Designing a minibinder against a HigA family antidote protein

A phenylalanine on one of the target's helices lies amid a patch of isoleucines and leucines, with charged side chains and loops nearby. The target is a bacterial addiction module antidote protein of the HigA family, and a 65-residue minibinder meets this site with two helices. All structures and binding effects described here come from computation, not measurement.

Target sequence: MTQKNKLPPVHPGEILKHDILPEAGLSVTAAAKALGISRQMLHDILAGRKPLSAVMCLKLSRLFGSTPEFWMRLQAAHDLKMAEQDKKIMALVAKITPVNVGKDVHA

Starting binder: EPVTETQVRIIFKLLGRALRRVLKGMAQSDDPENAITGVDPEDLAIFLDLVDQATKKVKQYKAQQ

Predicted structure:
């Protein structure tokens, strides 16, 4: 069944920017220091310009008490939904023929 | 490792956001007589994972008291 949800994809950086950092009481500068990354790197993540790496997911879960799997799941879900909304990508996917290994055995 | 009050508050903030996203999906269903069609299973799965995380964090926090 095709997904009927019309909500925009959830961007992990948006959650960090609007929910996590304010609740933790951390500025971007303080959060970047705590995570051991540059301020610019964190700005890029918060703006959605850079994806969460596995290393970053480990750091976020350690700092904020979530799990690395939660962050990886958010990133994967966002990327899949963005790709599914891209007509060029979906046209390329539609050209792939599902595998059918057993067809020749009937001949 | 010890669970902090801030970490517990963060998990509950995320849990609330995830629930609101599931409910918003139901409200925006294309079928007005069947709100379930508006639920993205991945949104529901994320919410349920956060319920499990919140349960564990609260248990750990209380055990530290």
């Amino acid at each position: 069944m095709t997904q009927k949800n019309k909500l925009p994809p959830v961007h992990p950086g948006e959650i960090l920017k609007h929910d996590i950092l304010p609740e933790a009481g951390l500025s971007v500068t303080a959060a970047a220091k705590a995570l051991g990354i540059s301020r610019q790197m964190l700005h890029d993540i918060l703006a959605g310009r850079k994806p969460l790496s596995a290393v970053m997911c480990l750091k976020l879960s350690r700092l904020f008490g979530s799990t690395p799997e939660f962050w990886m799941r958010l990133q994967a879900a966002h990327d899949l939904k963005m790709a599914e909304q891209d007509k060029k990508i979906m046209a390329l996917v539609a050209k792939i023929t599902p595998v059918n290994v057993g067809k020749d055995v009937h001949a | 490792e010890p669970v902090t009050e801030t970490q517990v508050r963060i998990i509950f903030k995320l849990l609330g956001r995830a629930l609101r996203r599931v409910l918003k999906g139901m409200a925006q269903s294309d079928d007005p007589e069947n709100a379930i069609t508006g639920v993205d299973p991945e949104d529901l799965a994320i919410f349920l994972d956060l319920v499990d995380q919140a349960t564990k964090k609260v248990k750990q926090y209380k055990a530290q008291q």

That phenylalanine is target F70. Every mutation is made in the binder, and each trial is compared with the best design so far. Mutations carry forward only where stated.

Trial 1. What follows from E to Q at position 1 and E to A at position 42? Binder E1 grazes target R62, while E42, in helix 2, rests against target A77 and forms a salt bridge with R73.

Prediction: The variant scores about level with the start. A42 has no lasting contact, but binder D49 now pairs with target R73, which may compensate.

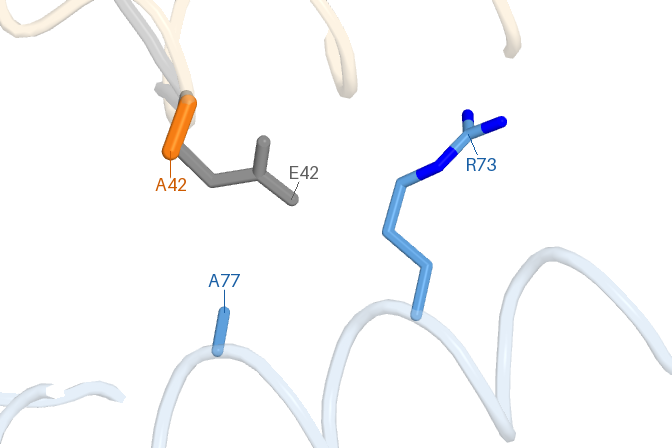
E to A at position 42 near target R73 and A77, with the old side chain gray, the new one orange and target residues blue. These views use one predicted model apiece and draw its polar contacts as dashes; a bond that most other predictions lack is treated as absent in the text.

Trial 2. How does the binder fare with I to A at position 10, I to L at 46 and L to I at 50? In helix 1, I10 packs against target I20, E23 and F64. In helix 2, I46 meets target R73 and L74, and L50 meets target F70.

Prediction: It is a poorer predicted binder, with no reliable placement on the target. Shrinking or reshaping these nonpolar side chains may spoil their fit, though the effects cannot be separated.

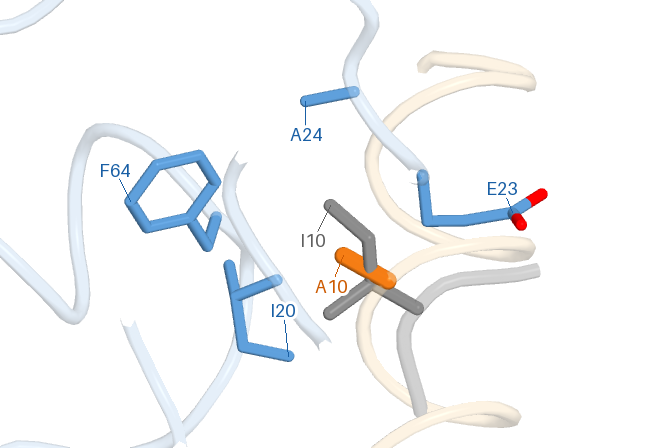
I to A at position 10, with target I20, E23 and F64.

Trial 3. What about D to Y at position 49 and Q to L at 53, both in helix 2? D49 brushes target F70, and Q53 hydrogen-bonds to the backbone of target T67.

Prediction: There is little change. Y49 lies against target F70 and hydrogen-bonds to T67, while L53 touches target S66. The new interactions may simply replace those lost.

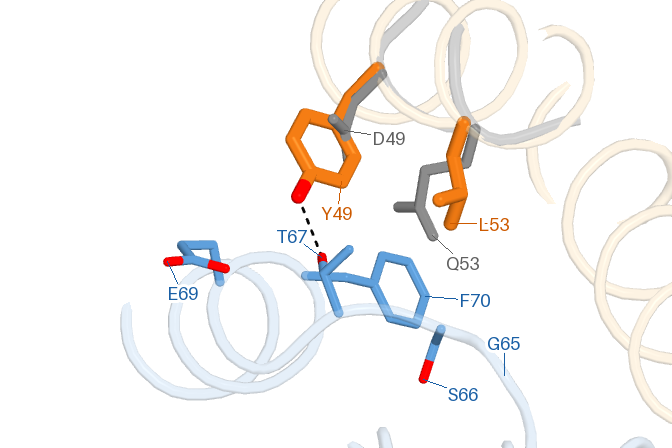
D to Y at position 49 and Q to L at 53, with target S66, T67 and F70.

Trial 4. What comes of E to M at position 1, G to S at 25 and K to M at 57? E1 skims target R62, and G25, in helix 1, skims target N5 and L7. K57, in helix 2, hydrogen-bonds to the backbone of target G65.

Prediction: This is a better predicted binder, and all three mutations carry forward. M1 packs against target R62 and S25 against target L7, while M57 loses the hydrogen bond. The added packing may outweigh that loss.

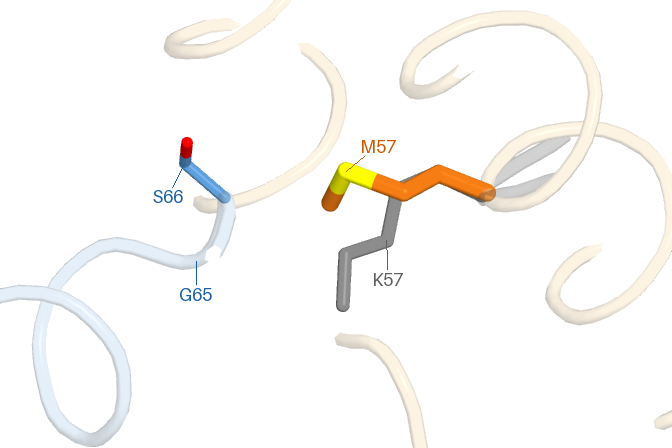
K to M at position 57, with target G65 and S66.

Trial 5. How do D to N at position 40 and M to R at 57 compare? Binder loop residue D40 touches target N5 and forms a salt bridge with K81. M57 only grazes target G65 and S66.

Prediction: The pair scores far below the best design so far. R57 hydrogen-bonds to the backbone of target G65, but neutral N40 hardly reaches target K81. The lost charge pair is one possible cause.

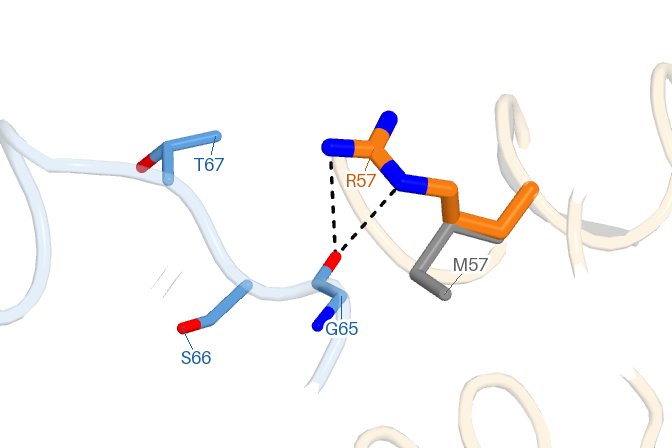
M to R at position 57, with target G65, S66 and T67.

Trial 6. What does G to A at position 38 do alone? This loop glycine lightly touches target Q3 and N5.

Prediction: The design scores about the same. A38 still brushes target N5, suggesting that a methyl group fits here but adds little.

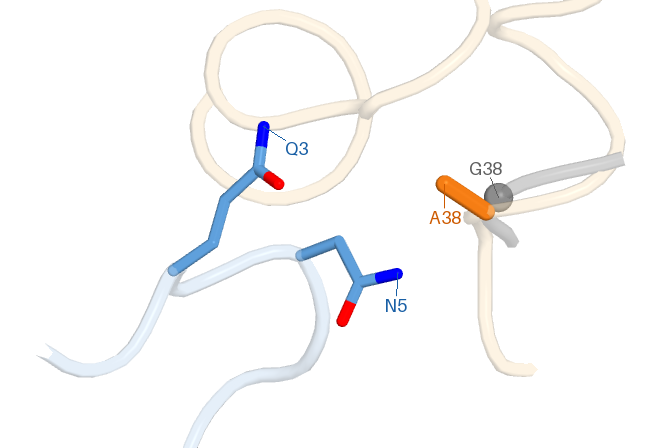
G to A at position 38, with target Q3 and N5.

Trial 7. What follows from L to Y at position 14 and G to Y at 38? L14, in helix 1, sits against target I20 and F70, while G38 skims target Q3 and N5.

Prediction: The result is a far poorer predicted binder whose position on the target is uncertain. A larger, more polar ring may not suit the nonpolar patch, or Y38 may disturb the binder's loop.

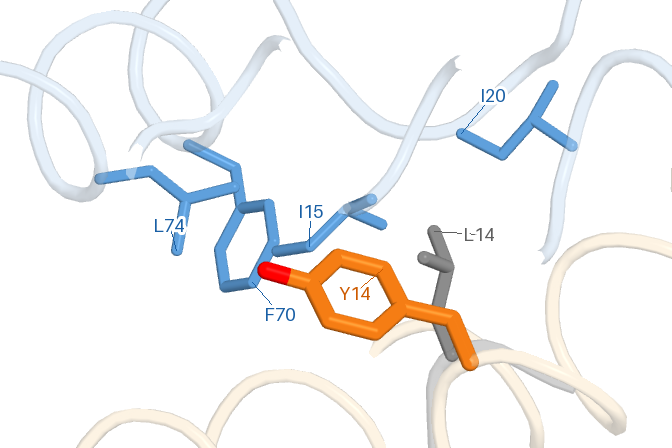
L to Y at position 14, with target I15, I20, F70 and L74.

Trial 8. What about K to R at position 13 and R to L at 21, both in helix 1? K13 rests against target D19. R21 packs against target L7 and V10 and hydrogen-bonds to the backbone of P8, close to the like charge of target K81.

Prediction: This scores far below the best design so far. R13 forms salt bridges with target D19 and E23 and bonds to the H18 backbone, but L21 keeps only target L7. The losses at position 21 may outweigh the new polar contacts.

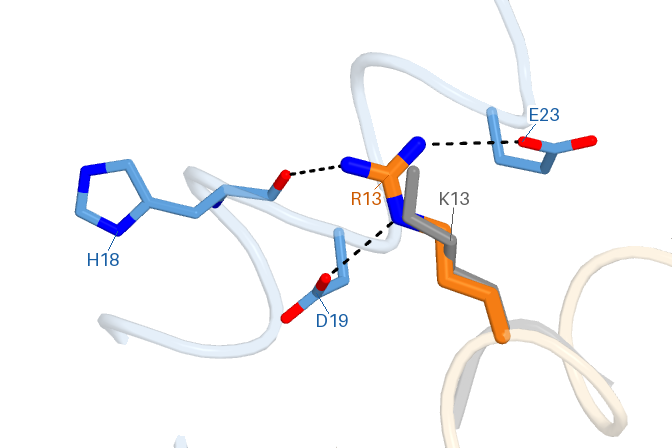
K to R at position 13, with target H18, D19 and E23.

Trial 9. How does R to M at position 21 fare alone? The arginine lies along the target loop holding L7, P8 and V10.

Prediction: Methionine makes a far poorer predicted binder. It touches only target V10, and its side chain cannot donate a hydrogen bond to the P8 backbone. Arginine's reach and hydrogen bonding probably matter more than any repulsion from target K81.

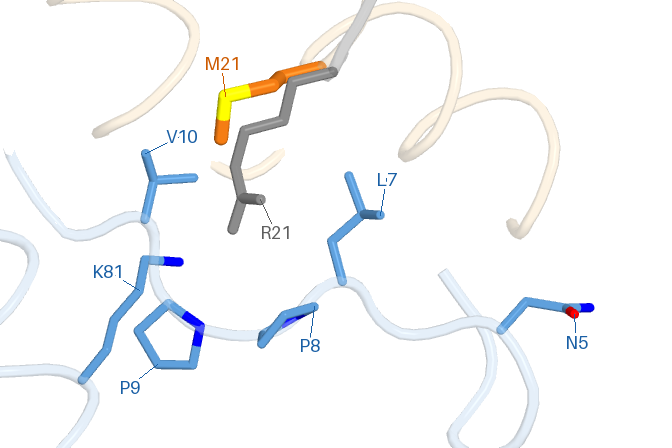
R to M at position 21, with target L7, P8, V10 and K81.

Trial 10. What comes of I to W at position 10, D to Q at 30 and T to Q at 37? I10 meets target I20, E23 and F64. In the binder's loop, D30 forms a salt bridge with target K6, and T37 hydrogen-bonds to target Q3.

Prediction: The variant scores far below the best design so far, and no dependable bound arrangement emerges. Tryptophan may be too bulky here, although the loop mutations could contribute.

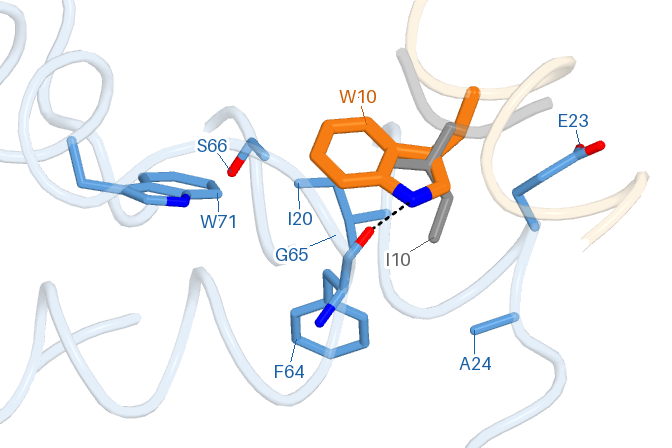
I to W at position 10, with target I20, E23, F64 and W71.

Trial 11. What happens with I to V at position 10 and D to K at 40? I10 lies against target I20, E23 and F64, and D40 pairs with target K81.

Prediction: It is a poorer predicted binder. V10 keeps the same partners, whereas K40 has no stable contact. Reversing the charge near target K81 is a plausible cause, but valine's smaller size may also count.

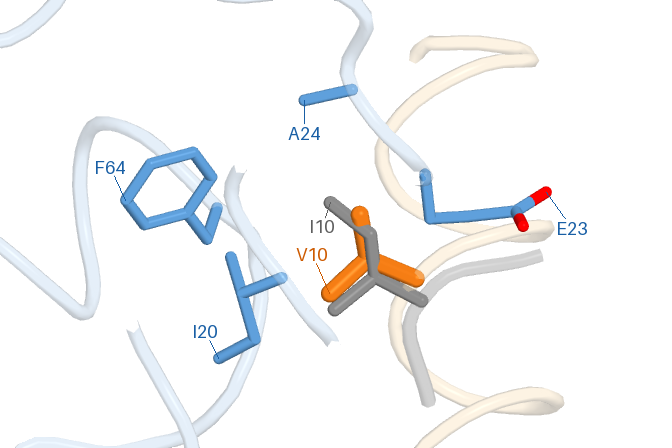
I to V at position 10, with target I20, E23 and F64.

Trial 12. How do K to W at position 24 and L to N at 50 fare? K24, in helix 1, leans on target L7, and L50 on target F70.

Prediction: Together they score far below the best design so far, leaving the binder's placement unclear. Polar asparagine is probably a poor partner for the aromatic ring, though W24 may share responsibility.

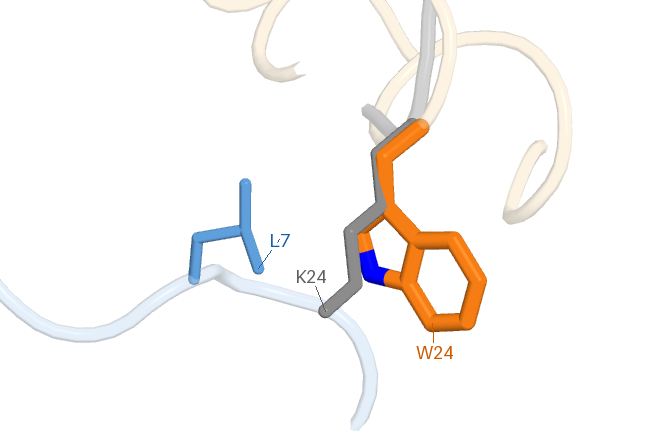
K to W at position 24, with target L7.

Trial 13. What follows from Q to W at position 7 and R to F at 17, both in helix 1? Q7 touches target F64 and G65 and bonds to the R62 backbone. R17 touches target I15 and forms a salt bridge with D19.

Prediction: A poorer predicted binder results. W7 keeps the packing and bonds to the backbone of target L63, while F17 meets target V10 and I15. This nonpolar contact may not repay the lost salt bridge.

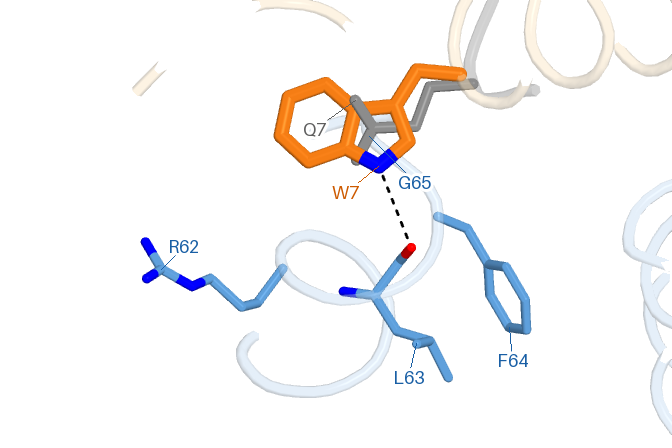
Q to W at position 7, with target R62, L63, F64 and G65.

Trial 14. What does I to L at position 36 do? This loop residue has no persistent contact with the target.

Prediction: The variant scores above the best design so far and replaces it. L36 makes no persistent contact either, so the contacts do not explain the gain.

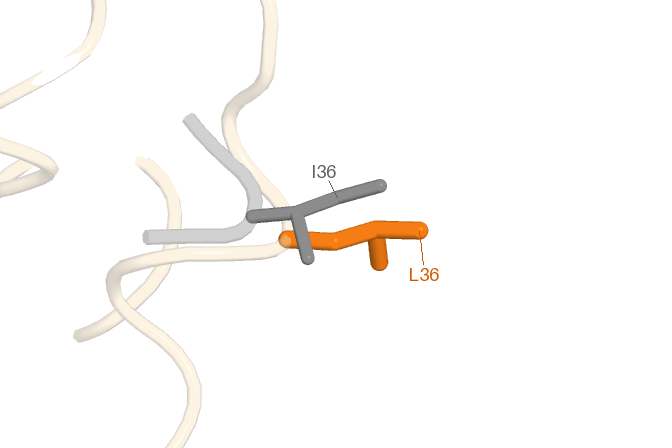
I to L at position 36, with no target residue close enough to draw.

Trial 15. What about I to K at position 11 and D to Q at 40? I11, in helix 1, rests on target S66, and D40 pairs with target K81.

Prediction: This is a far poorer predicted binder that cannot be placed with confidence. Putting a charge at a packing position, removing the loop's acid, or both may be responsible.

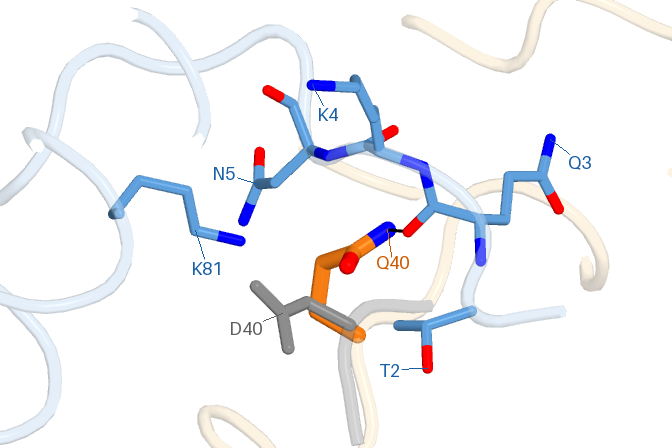
D to Q at position 40, with target K4, N5 and K81.

Trial 16. How does D to E at position 30 compare? In the current model, D30 touches target N5 and hydrogen-bonds to it through the binder's backbone.

Prediction: The two designs score about alike. E30 also hydrogen-bonds to target N5, so the loop seems to accommodate a longer acid.

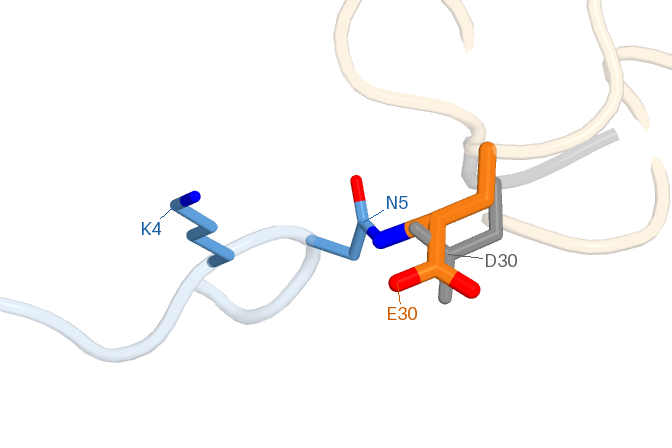
D to E at position 30, with target K4 and N5.

Trial 17. What comes of T to V at position 6 and D to W at 43? T6, in helix 1, touches target A24. D43, in helix 2, forms a salt bridge with target K81.

Prediction: The pair gives a better predicted binder and carries forward. V6 stays against target A24, while W43 reaches target V10 and L74. Covering nonpolar surface may explain the gain, even though binder positions 40 and 43 both lose their salt bridges to target K81. Neither mutation is tested alone.

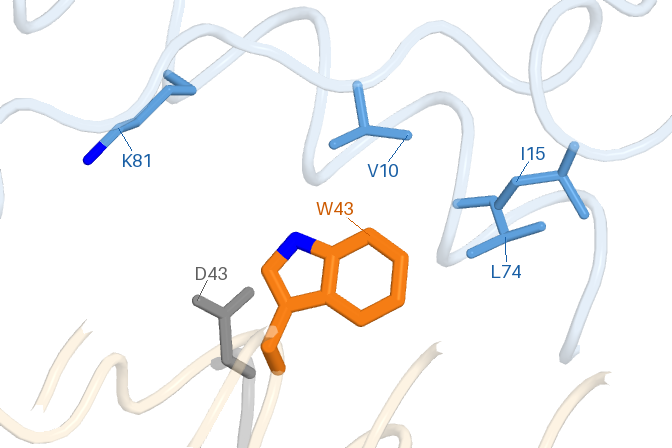
D to W at position 43, with target V10, I15, L74 and K81.

Trial 18. What happens with M to E at position 1, Q to F at 7 and R to V at 21? M1 packs against target R62, Q7 bonds to the backbone of target R62 and L63, and R21 engages target L7, P8 and V10.

Prediction: The combination scores below the best design so far. E1 gains a salt bridge with target R62, F7 lies against target L63, F64 and G65, and V21 keeps only target V10. Losing hydrogen bonds to the target's backbone is a likely cost.

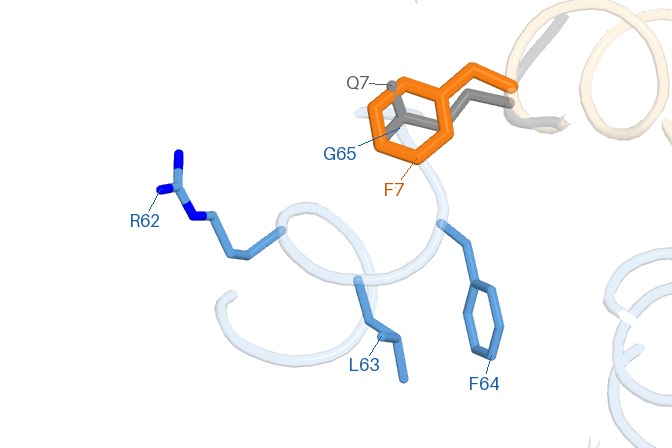
Q to F at position 7, with target R62, L63, F64 and G65.

Trial 19. How do F to L at position 12, in helix 1, and T to E at 55, in helix 2, fare? Neither original residue consistently touches the target.

Prediction: This is a better predicted binder, and both mutations are kept. Neither new side chain makes lasting contact, but binder D30 gains packing against target K4 and N5 and a backbone hydrogen bond with K4. The effect may be indirect, and its cause is unclear.

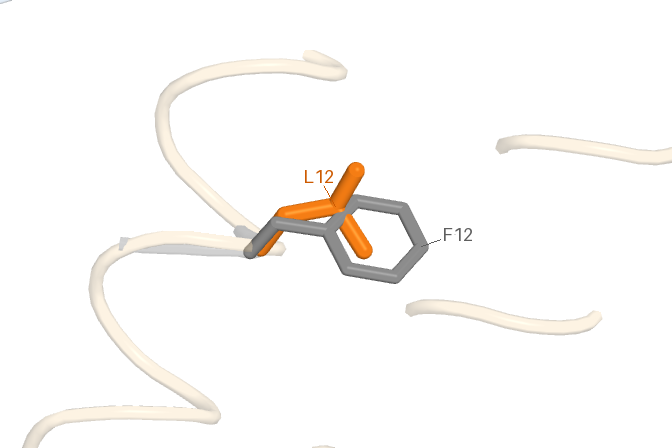
F to L at position 12, with no target residue close enough to draw.

The design from trial 19 is the best overall and a far better predicted binder than the start. It combines the mutations of trials 4, 14, 17 and 19, giving M1, V6, L12, S25, L36, W43, E55 and M57.

Final binder: MPVTEVQVRIILKLLGRALRRVLKSMAQSDDPENALTGVDPEWLAIFLDLVDQAEKMVKQYKAQQ

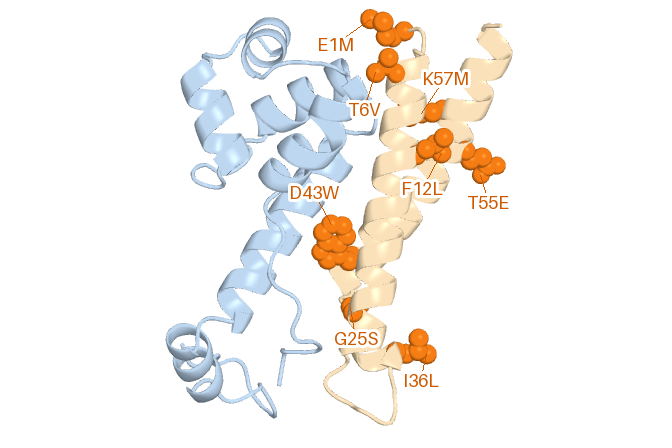
The whole final complex, with the target pale blue, the binder pale orange and side chains that differ from the start as orange spheres.

For this target, the predictions favor a nonpolar center. Binder I10 and L14 cover target I20, F64 and F70, while binder W43, I46 and L50 cover target V10, F70 and L74. Medium-sized aliphatic side chains appear to suit positions 10, 11, 14, 46 and 50. A large aromatic is favored at 43, at least alongside valine at 6.

Around that center, the predictions favor polar side chains with specific partners. The clearest case is binder R21, which bonds to the backbone of target P8. Combined mutations give weaker support for a hydrogen-bond donor at position 7, arginine at 17 facing target D19, and an acid at 40 near target K81. Positions without steady contact, such as 36, can matter too.

The predictions argue most directly against replacing binder R21 with a nonpolar residue. With less certainty, they also argue against alanine or tryptophan at 10, lysine at 11, tyrosine at 14, asparagine at 50, and removing or reversing the negative charge at 40.